The starting design is a nanobody set against a cytoplasmic protein from Streptomyces. All structures and binding outcomes described here are computer predictions, and none has been measured.

Target sequence: MNPDDVAAYALDLPEVSEEEPWGPHRPVYKTRGKIFATLAAANTSQPDRLSVKCASALALHLYEQYPAVRPGYGYQGPRWHWITIHLDGTVPDDELAEMISHSWQCVVDGLPGRTAHHRP

Starting nanobody, numbered sequentially along the chain: QVQLQESGGGLVQPGGSLRLSCAASGSILSISAVGWYRQAPGKQREPVAISIGGDDTDYAEPVKGRFTISRDNAQNKVYLQMNSLKPEDTAVYYCWLLDMDEDEHSWGQGTQVTVSS

Co-folded model of the target and the binder:
């Protein structure tokens, strides 16, 4: 998946919007008012890259499995990490899609519903 | 809420250097995108430099190669090293922070940089 494919996948998830708070080429993707994915365009030092939220145990596994997957944004907590994926073609498209959907789900699961019918 | 306080602005000659600092209080910078914007008189506020964490940085085209953003997450500080300053760099410089988890923005009060003979 190239950056355009990533953007299209993220926007096709429920209740997703795109914003560019840092200007062009660094879009953020939000659901329910929270960021779950960011894209950054390649520059002279770094490739095109995707950053997402990831459960801690899964993140530790992904760092070992994929050289392209790295700790992101300097946050790796006990429950979840920001991870950064270099879009260099080494992570399969279905794995990338799962990482994006996982981050979206992490945000959705972290938000209480507006109805009184959900349970903790 | 994160509070931001800039320092290091002032008057400098063309070709000179300044280092801006931004102290964040009551926040964990390790989960925040941080950056510098500037606003010249009669112009819109524009991005200058961003640090999205780790070594992920980017710069506006007019400042590439002259300005360097850095951060010290342990001390909750962000820096902008400005070299080879030009009159066109004259602006109020604002520190900016985005809490990447809560999607909350914080702005500093700004610090004036004046590049003049």
């Amino acid at each position: 998946m190239n950056p355009d494919d990533v953007a299209a996948y993220a926007l096709d998830l429920p209740e997703v919007s795109e914003e560019e708070p840092w200007g062009p080429h660094r879009p953020v993707y939000k659901t329910r008012g929270k960021i779950f994915a960011t894209l950054a365009a390649a520059n002279t030092s770094q490739p095109d890259r995707l950053s997402v939220k990831c459960a801690s145990a899964l993140a530790l596994h992904l760092y070992e499995q994929y050289p392209a997957v790295r700790p992101g944004y300097g946050y790796q907590g006990p429950r979840w990490h920001w991870i950064t994926i270099h879009l260099d073609g080494t992570v399969p498209d279905d794995e990338l899609a799962e990482m994006i959907s996982h981050s979206w789900q992490c945000v959705v699961d972290g938000l209480p519903g507006r109805t009184a019918h959900h349970r903790p | 809420q994160v509070q931001l306080q800039e320092s290091g602005g002032g008057l400098v000659q063309p070709g000179g250097s300044l280092r801006l600092s931004c102290a964040a209080s009551g926040s964990i910078l390790s989960i925040s995108a941080v950056g510098w914007y500037r606003q010249a008189p009669g112009k819109q506020r524009e991005p200058v430099a961003i640090s999205i964490g780790g070594d992920d940085t980017d710069y506006a085209e007019p400042v590439k190669g002259r300005f360097t953003i850095s951060r010290d997450n342990a001390q909750n500080k962000v820096y902008l090293q400005m070299n080879s300053l030009k009159p066109e760099d004259t602006a109020v410089y604002y520190c900016w922070l985005l809490d990447m988890d809560e999607d909350e923005h914080s702005w500093g009060q700004g610090t004036q940089v004046t590049v003049s003979s």

The nanobody gathers Ala33, Ile50 and Trp96 around the target's Trp22, while framework Tyr37 hydrogen-bonds to the backbone of target Pro21. In CDR1, Ile31 rests on target Tyr75. CDR2 lays Ile52 against target Arg26 and Tyr73, and forms salt bridges from Asp56 to target Arg26 and Arg49 and from Asp58 to the same Arg26. CDR3 tucks Met100 among target Ile35, Tyr73 and Trp82, and its Asp101, Glu102 and Asp103 pair with target Lys53, Lys34 and Lys30, respectively. This design is the initial template. Each mutant is made from the current template and replaces it only if predicted to bind more strongly.

The first mutant carries Gly54Ser and Asp55Pro, and its predicted binding is weaker. The original CDR2 residues only graze target Gly74 and Gln46. Both swaps restrict the backbone, which may disturb the loop, but the mutant has no reliable pose to confirm this. The template stays.

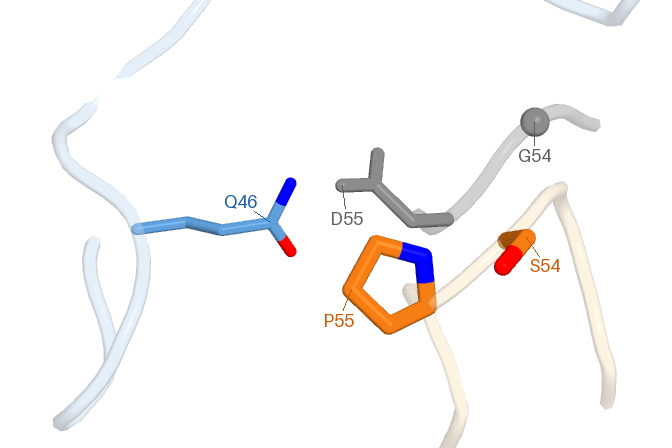
Asp55Pro and Gly54Ser near target Gln46, with old side chains in gray, new ones in orange and target residues in blue. Each close-up shows one of several predicted models, with close polar atoms joined by dashes; some don't hold up in repeat predictions, and the text doesn't count them.

Combining Ile50Met, Ile52Glu and Asp58Glu weakens predicted binding, so the swaps are dropped. The template's isoleucines cover target Trp22, Arg26 and Tyr73. The new contacts are uncertain, but a charge at position 52 may be a poor substitute for nonpolar packing, even beside an arginine.

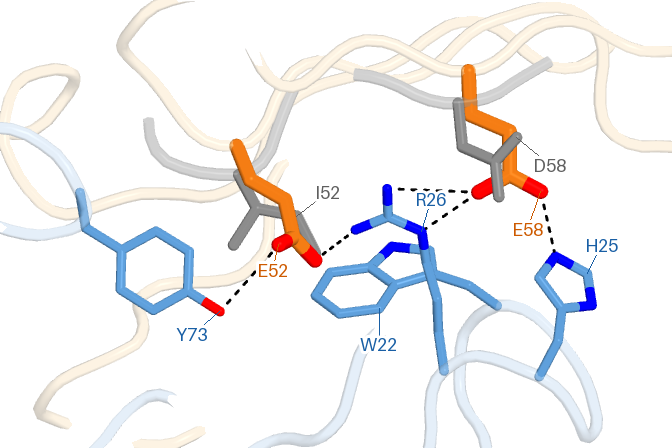
Ile52Glu and Asp58Glu with target Trp22, His25, Arg26 and Tyr73.

The mutant with Leu29Ser, Ser32Asn, Asp58Glu and His105Gln is expected to be a weaker binder and is set aside. Of the replaced residues, only Asp58 has a steady partner, target Arg26. Glutamate keeps the charge but reaches farther, possibly spoiling that salt bridge, although the other swaps could act through loop shape.

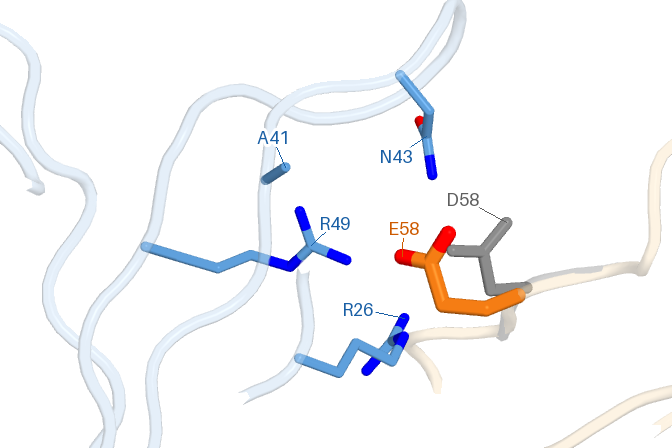
Asp58Glu laid onto the template's pose, near target Arg26, Asn43 and Arg49.

With Ile31Val, Ile50Val, Asp56Gln and Asp101Tyr, predicted binding is weaker, and the template holds. The valines shorten side chains that touch target Tyr75 and Trp22. The other swaps remove charges paired with target Arg26, Arg49 and Lys53, a plausible cost that cannot be separated from the trimming.

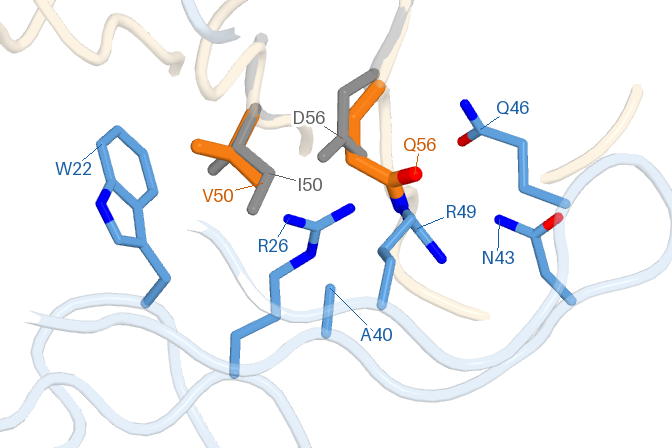
Asp56Gln and Ile50Val laid onto the template's pose, with target Trp22, Arg26, Gln46 and Arg49.

Ser32Asn, Gly53Leu, Met100Phe and Glu102Ser together make predicted binding far weaker, and the set is discarded. Binder Gly53 lies at the edge of target Tyr73 and Gly74, where leucine may not fit. The mutant also alters Met100's packing and gives up Glu102's bridge to target Lys34, but without a dependable pose the cause remains open.

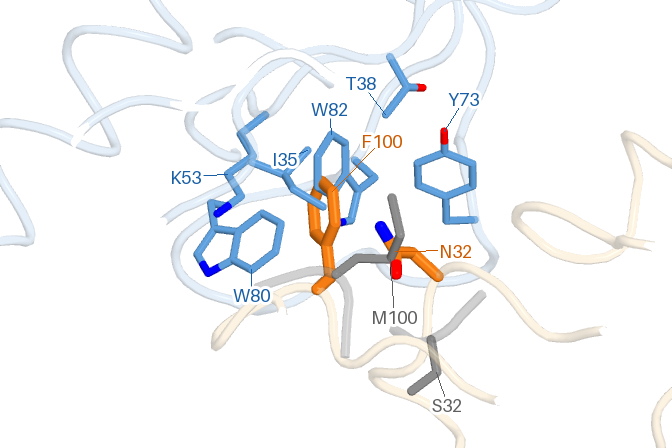
Met100Phe and Ser32Asn laid onto the template's pose, with target Ile35, Tyr73, Trp80 and Trp82.

Pairing Ile50Gln with Trp96Val gives weaker predicted binding, so neither is kept. Both original residues lean on target Trp22. One becomes polar and the other much smaller, which probably leaves that broad indole ring less well covered.

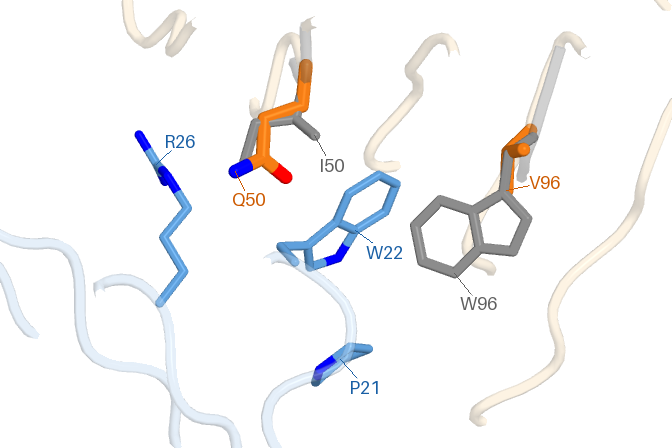
Ile50Gln and Trp96Val around target Pro21, Trp22 and Arg26.

Next come Ser30Arg and Met100Arg, and predicted binding falls below the template's. Binder Ser30 only skims the target loop from Tyr73 to Tyr75, whereas Met100 sits among target Ile35, Tyr73 and Trp82. Burying a charge in that hydrophobic patch seems the likelier problem. The template is unchanged.

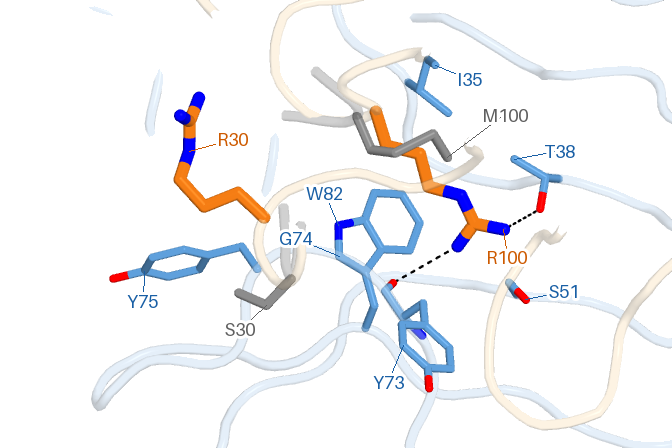
Met100Arg and Ser30Arg with target Ile35, Tyr73, Tyr75 and Trp82.

A mutant bearing Asp58Glu, Met100Tyr and Asp103Tyr is expected to bind more weakly and goes no further. Replacing Asp103 removes a possible repulsion from target Glu19, but also the salt bridge to target Lys30. That loss, the fit of the tyrosines or a disturbed bridge to target Arg26 could each contribute.

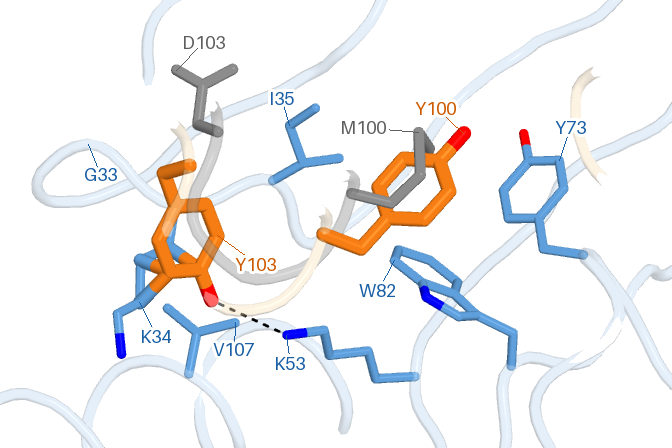
Asp103Tyr and Met100Tyr with target Lys34, Ile35, Lys53, Tyr73 and Trp82.

For Ser32Gly, Asp58Glu and Leu98Gln, the prediction is weaker binding, leaving the template in place. Binder Ser32 has no steady contact, and Leu98 just brushes target Trp22 and Ile35. A looser CDR1, added polarity or the longer acid at target Arg26 might be responsible, but the contacts do not settle it.

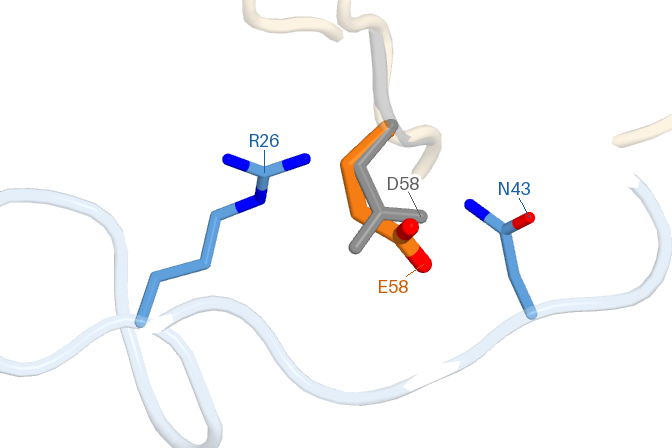
Asp58Glu laid onto the template's pose, beside target Arg26 and Asn43.

Ser30Ala with Asp56Trp sharply weakens predicted binding, and both are dropped. The first is a small change at the rim of the interface. The second puts a bulky neutral ring where an acid bridges target Arg26 and Arg49, suggesting that this spot favors a negative charge.

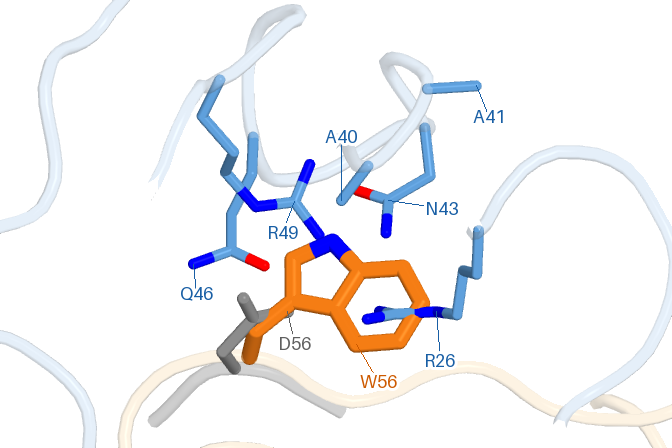
Asp56Trp laid onto the template's pose, among target Arg26, Asn43, Gln46 and Arg49.

The combination of Ile52Asp, Gly54Ala, Asp58Glu and Glu102Leu is expected to be a much weaker binder and is not retained. A short acid replaces the isoleucine lying on target Arg26 and Tyr73, and the bridge to target Lys34 can no longer form. As with Ile52Glu, lost hydrophobic packing is a reasonable suspect, though the mutant cannot be placed with confidence.

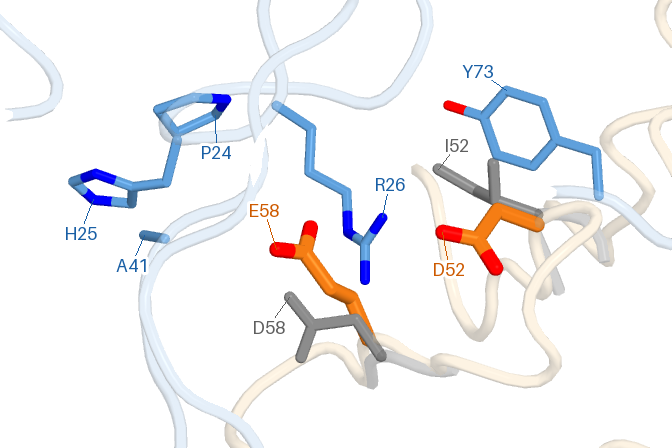
Ile52Asp and Asp58Glu laid onto the template's pose, with target His25, Arg26 and Tyr73.

When Gly35Phe joins Asp55His, predicted binding is weaker, and the template remains. Binder Gly35 makes no steady contact and Asp55 hardly reaches target Gln46, so lost contacts explain little. A large ring in place of glycine may crowd its neighbors.

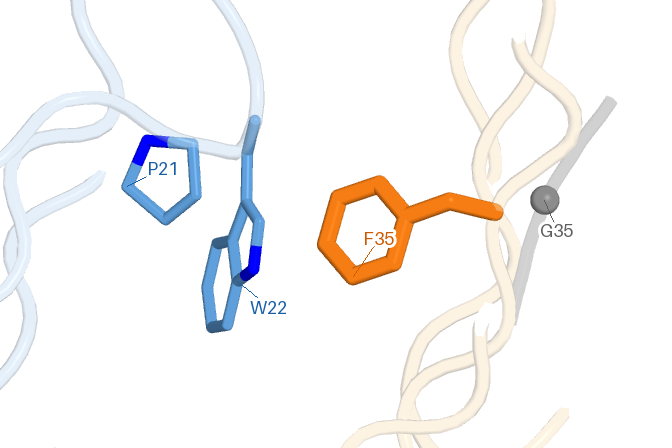
Gly35Phe near target Pro21 and Trp22.

Ala33Glu, Thr57Asn and Met100Leu yield weaker predicted binding and are left behind. Binder Ala33 sits against target Trp22, where a carboxylate could be costly to bury. Thr57 is only lightly engaged, while branched leucine may fit target Ile35, Tyr73 and Trp82 differently from flexible methionine.

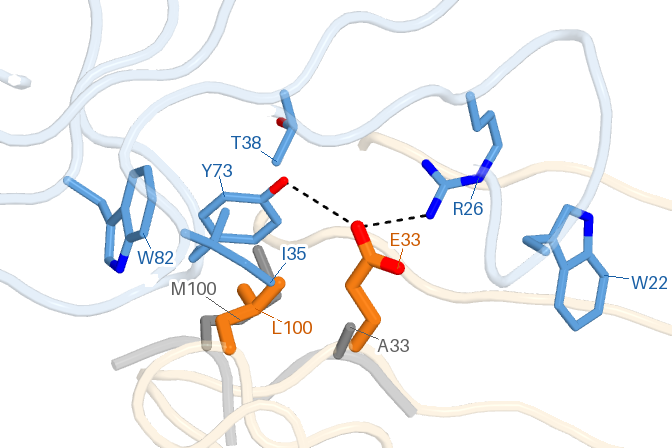
Met100Leu and Ala33Glu with target Trp22, Ile35, Tyr73 and Trp82.

With Ser30Arg, Ile52Phe and Glu102Trp, predicted binding is stronger. Phe52 keeps the contacts with target Arg26 and Tyr73 and adds Trp22. Trp102 trades the salt bridge to target Lys34 for packing against target Trp22, Val28, Ile35, Thr38, Tyr73 and Trp82, while Arg30 merely grazes target Tyr75.

The nanobody shifts as well. Its Met100 moves from packing against target Tyr73 and Trp82 to Tyr75 and Trp80, its Ala33 leaves target Trp22, and its Asp58 gains a hydrogen bond to target His25. The new rings probably help by covering more nonpolar surface, though neither is tested alone. This mutant becomes the template.

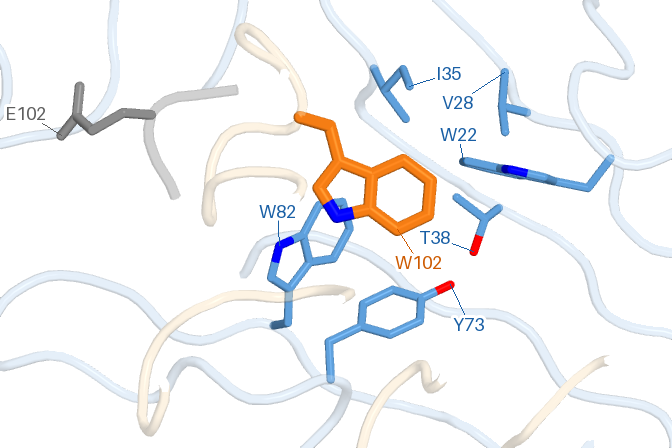
Glu102Trp, with the old binder laid onto the new pose, among target Trp22, Val28, Ile35, Thr38, Tyr73 and Trp82.

Applying Phe52Ile and Asp58Glu to this template makes predicted binding far weaker, so Phe52 and Asp58 stay. The reversion removes the ring touching target Trp22, Arg26 and Tyr73, and the longer acid may upset contacts with target His25 and Arg26. This fits a useful role for Phe52, but every mutant containing Asp58Glu has lost ground, so the blame may be shared.

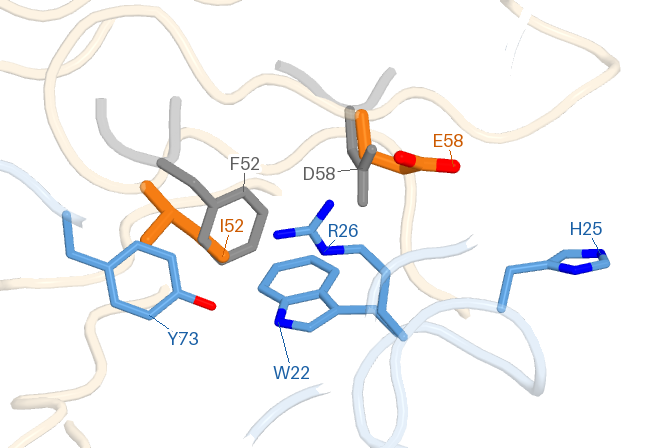
Phe52Ile and Asp58Glu with target Trp22, His25, Arg26 and Tyr73.

The mutant with Met100Phe and Trp102Ser is expected to be a far stronger binder and takes over as the template. The pose shifts again. Phe100 lies against target Tyr73 and Trp82, which Trp102 had covered, and keeps the backbone hydrogen bond to Trp82, while Ser102 makes a backbone hydrogen bond to target Lys34. Binder Asp101 exchanges its bridge to target Lys53 for packing and a hydrogen bond with Tyr75, and binder Tyr37 regains the backbone of target Pro21. The links from Asp58 to target His25 and from Asp103 to target Lys34 lose their hydrogen bond and salt bridge, respectively.

A small residue at 102 may free the aromatic patch for a ring at 100. Phe100 and Ser102 also appeared in the Gly53Leu mutant, whose predicted binding was far weaker, so a poor combination does not rule out its individual swaps.

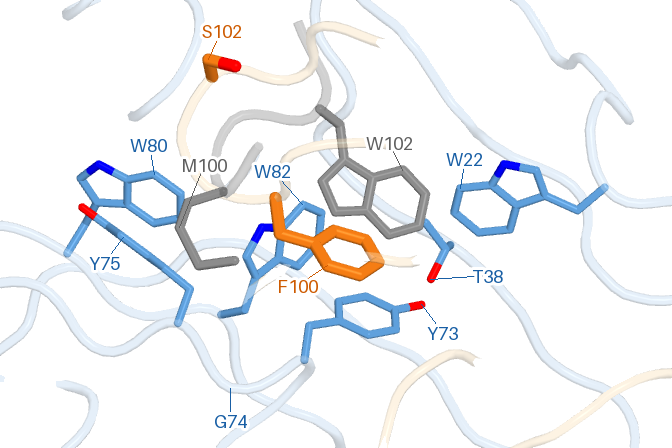
Met100Phe and Trp102Ser with target Trp22, Tyr73, Tyr75, Trp80 and Trp82.

Ile50Val, Asp56Glu, Asp58Trp and Phe100Trp together strengthen predicted binding, and all enter the template. Val50 still touches target Trp22. Glu56 preserves the bridges to target Arg26 and Arg49, adding a hydrogen bond to Gln46 and contact with Tyr73. Trp58 gives up a salt bridge but lies against target Arg26 and Trp22 and hydrogen-bonds to the latter's backbone. Trp100 extends its predecessor's contacts to target Tyr75.

Elsewhere, binder Tyr37 moves its hydrogen bond from target Pro21 to Trp22, while Leu98 and Asp103 lose their packing against target Trp22 and Ile35, respectively. Broader aromatic coverage, with an acid retained at 56, plausibly outweighs these losses, but no single swap can take the credit.

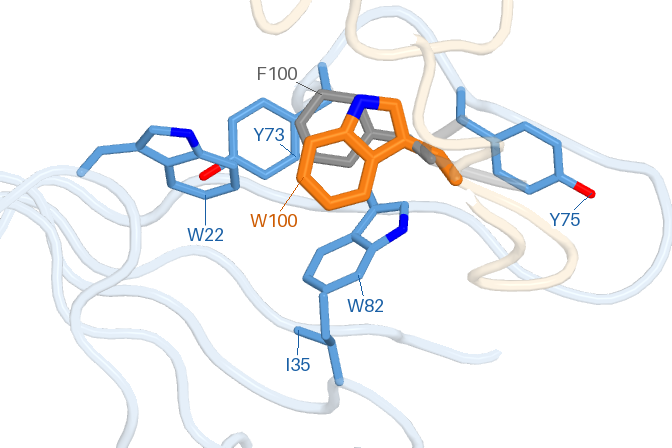
Phe100Trp among target Trp22, Ile35, Tyr73, Tyr75 and Trp82.

Introducing Arg30Lys and Phe52His leaves predicted binding weaker, and the template is kept. Either side chain at 30 only skims target Gly74. His52 still meets target Trp22 and Tyr73, but replaces packing against Arg26 with a hydrogen bond. Binder Glu56 gains packing with target Arg49 and binder Thr57 a backbone hydrogen bond to target Arg26, while Trp100 loses its backbone bond to target Trp82. The added contacts apparently do not make up for that loss and the smaller, more polar ring.

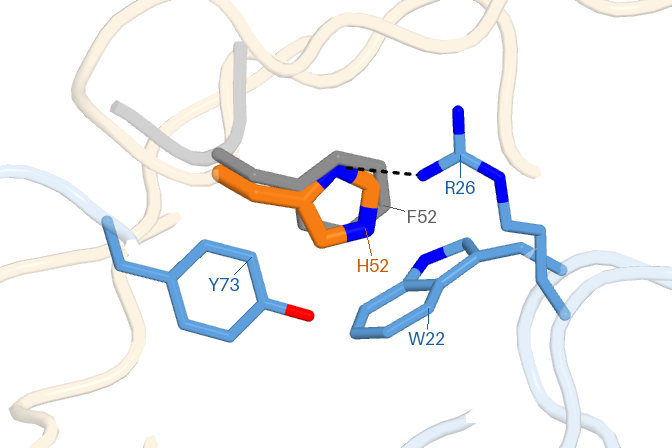
Phe52His with target Trp22, Arg26 and Tyr73.

The best design overall is this last template, which differs from the start by Ser30Arg, Ile50Val, Ile52Phe, Asp56Glu, Asp58Trp, Met100Trp and Glu102Ser. Its interface is modelled with confidence, and its predicted binding is far stronger than the starting nanobody's.

Final sequence: QVQLQESGGGLVQPGGSLRLSCAASGSILRISAVGWYRQAPGKQREPVAVSFGGDETWYAEPVKGRFTISRDNAQNKVYLQMNSLKPEDTAVYYCWLLDWDSDEHSWGQGTQVTVSS

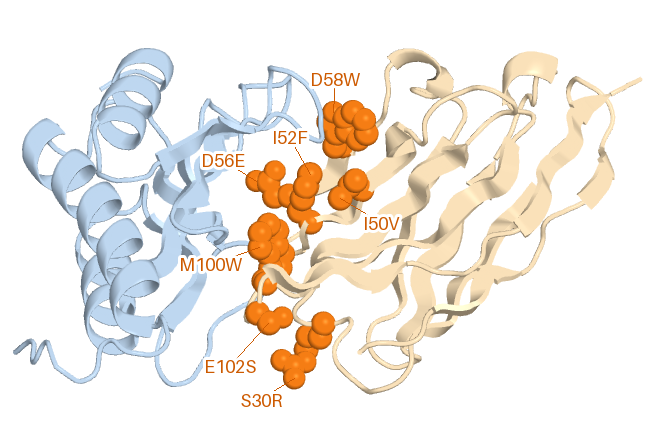
The whole final complex, with the target in pale blue, the binder in pale orange and side chains that differ from the start as orange spheres.

Against this target, the predictions favor aromatic packing supported by well-placed acids. Target Trp22 is best surrounded by binder Pro47, Val50, Phe52, Trp58 and Trp96, with a hydrogen bond from Tyr37. The target's Tyr73, Tyr75 and Trp82 suit a large ring at binder position 100, paired with a small residue at 102 whose backbone bonds to target Lys34. An acid is favored at 56, facing target Arg26 and Arg49. Binder Ile31 and Asp101 hold target Tyr75, and binder Asp103 pairs with target Lys53.

The predictions discourage acidic or polar residues at 52, loss of the charge at 56, glutamate at 58, arginine at 100, bulk in place of Gly35 or Gly53, and a polar residue at 50 combined with a small one at 96. Because every mutant carries more than one swap, each of these preferences is an inference from combinations and may depend on the neighboring residues.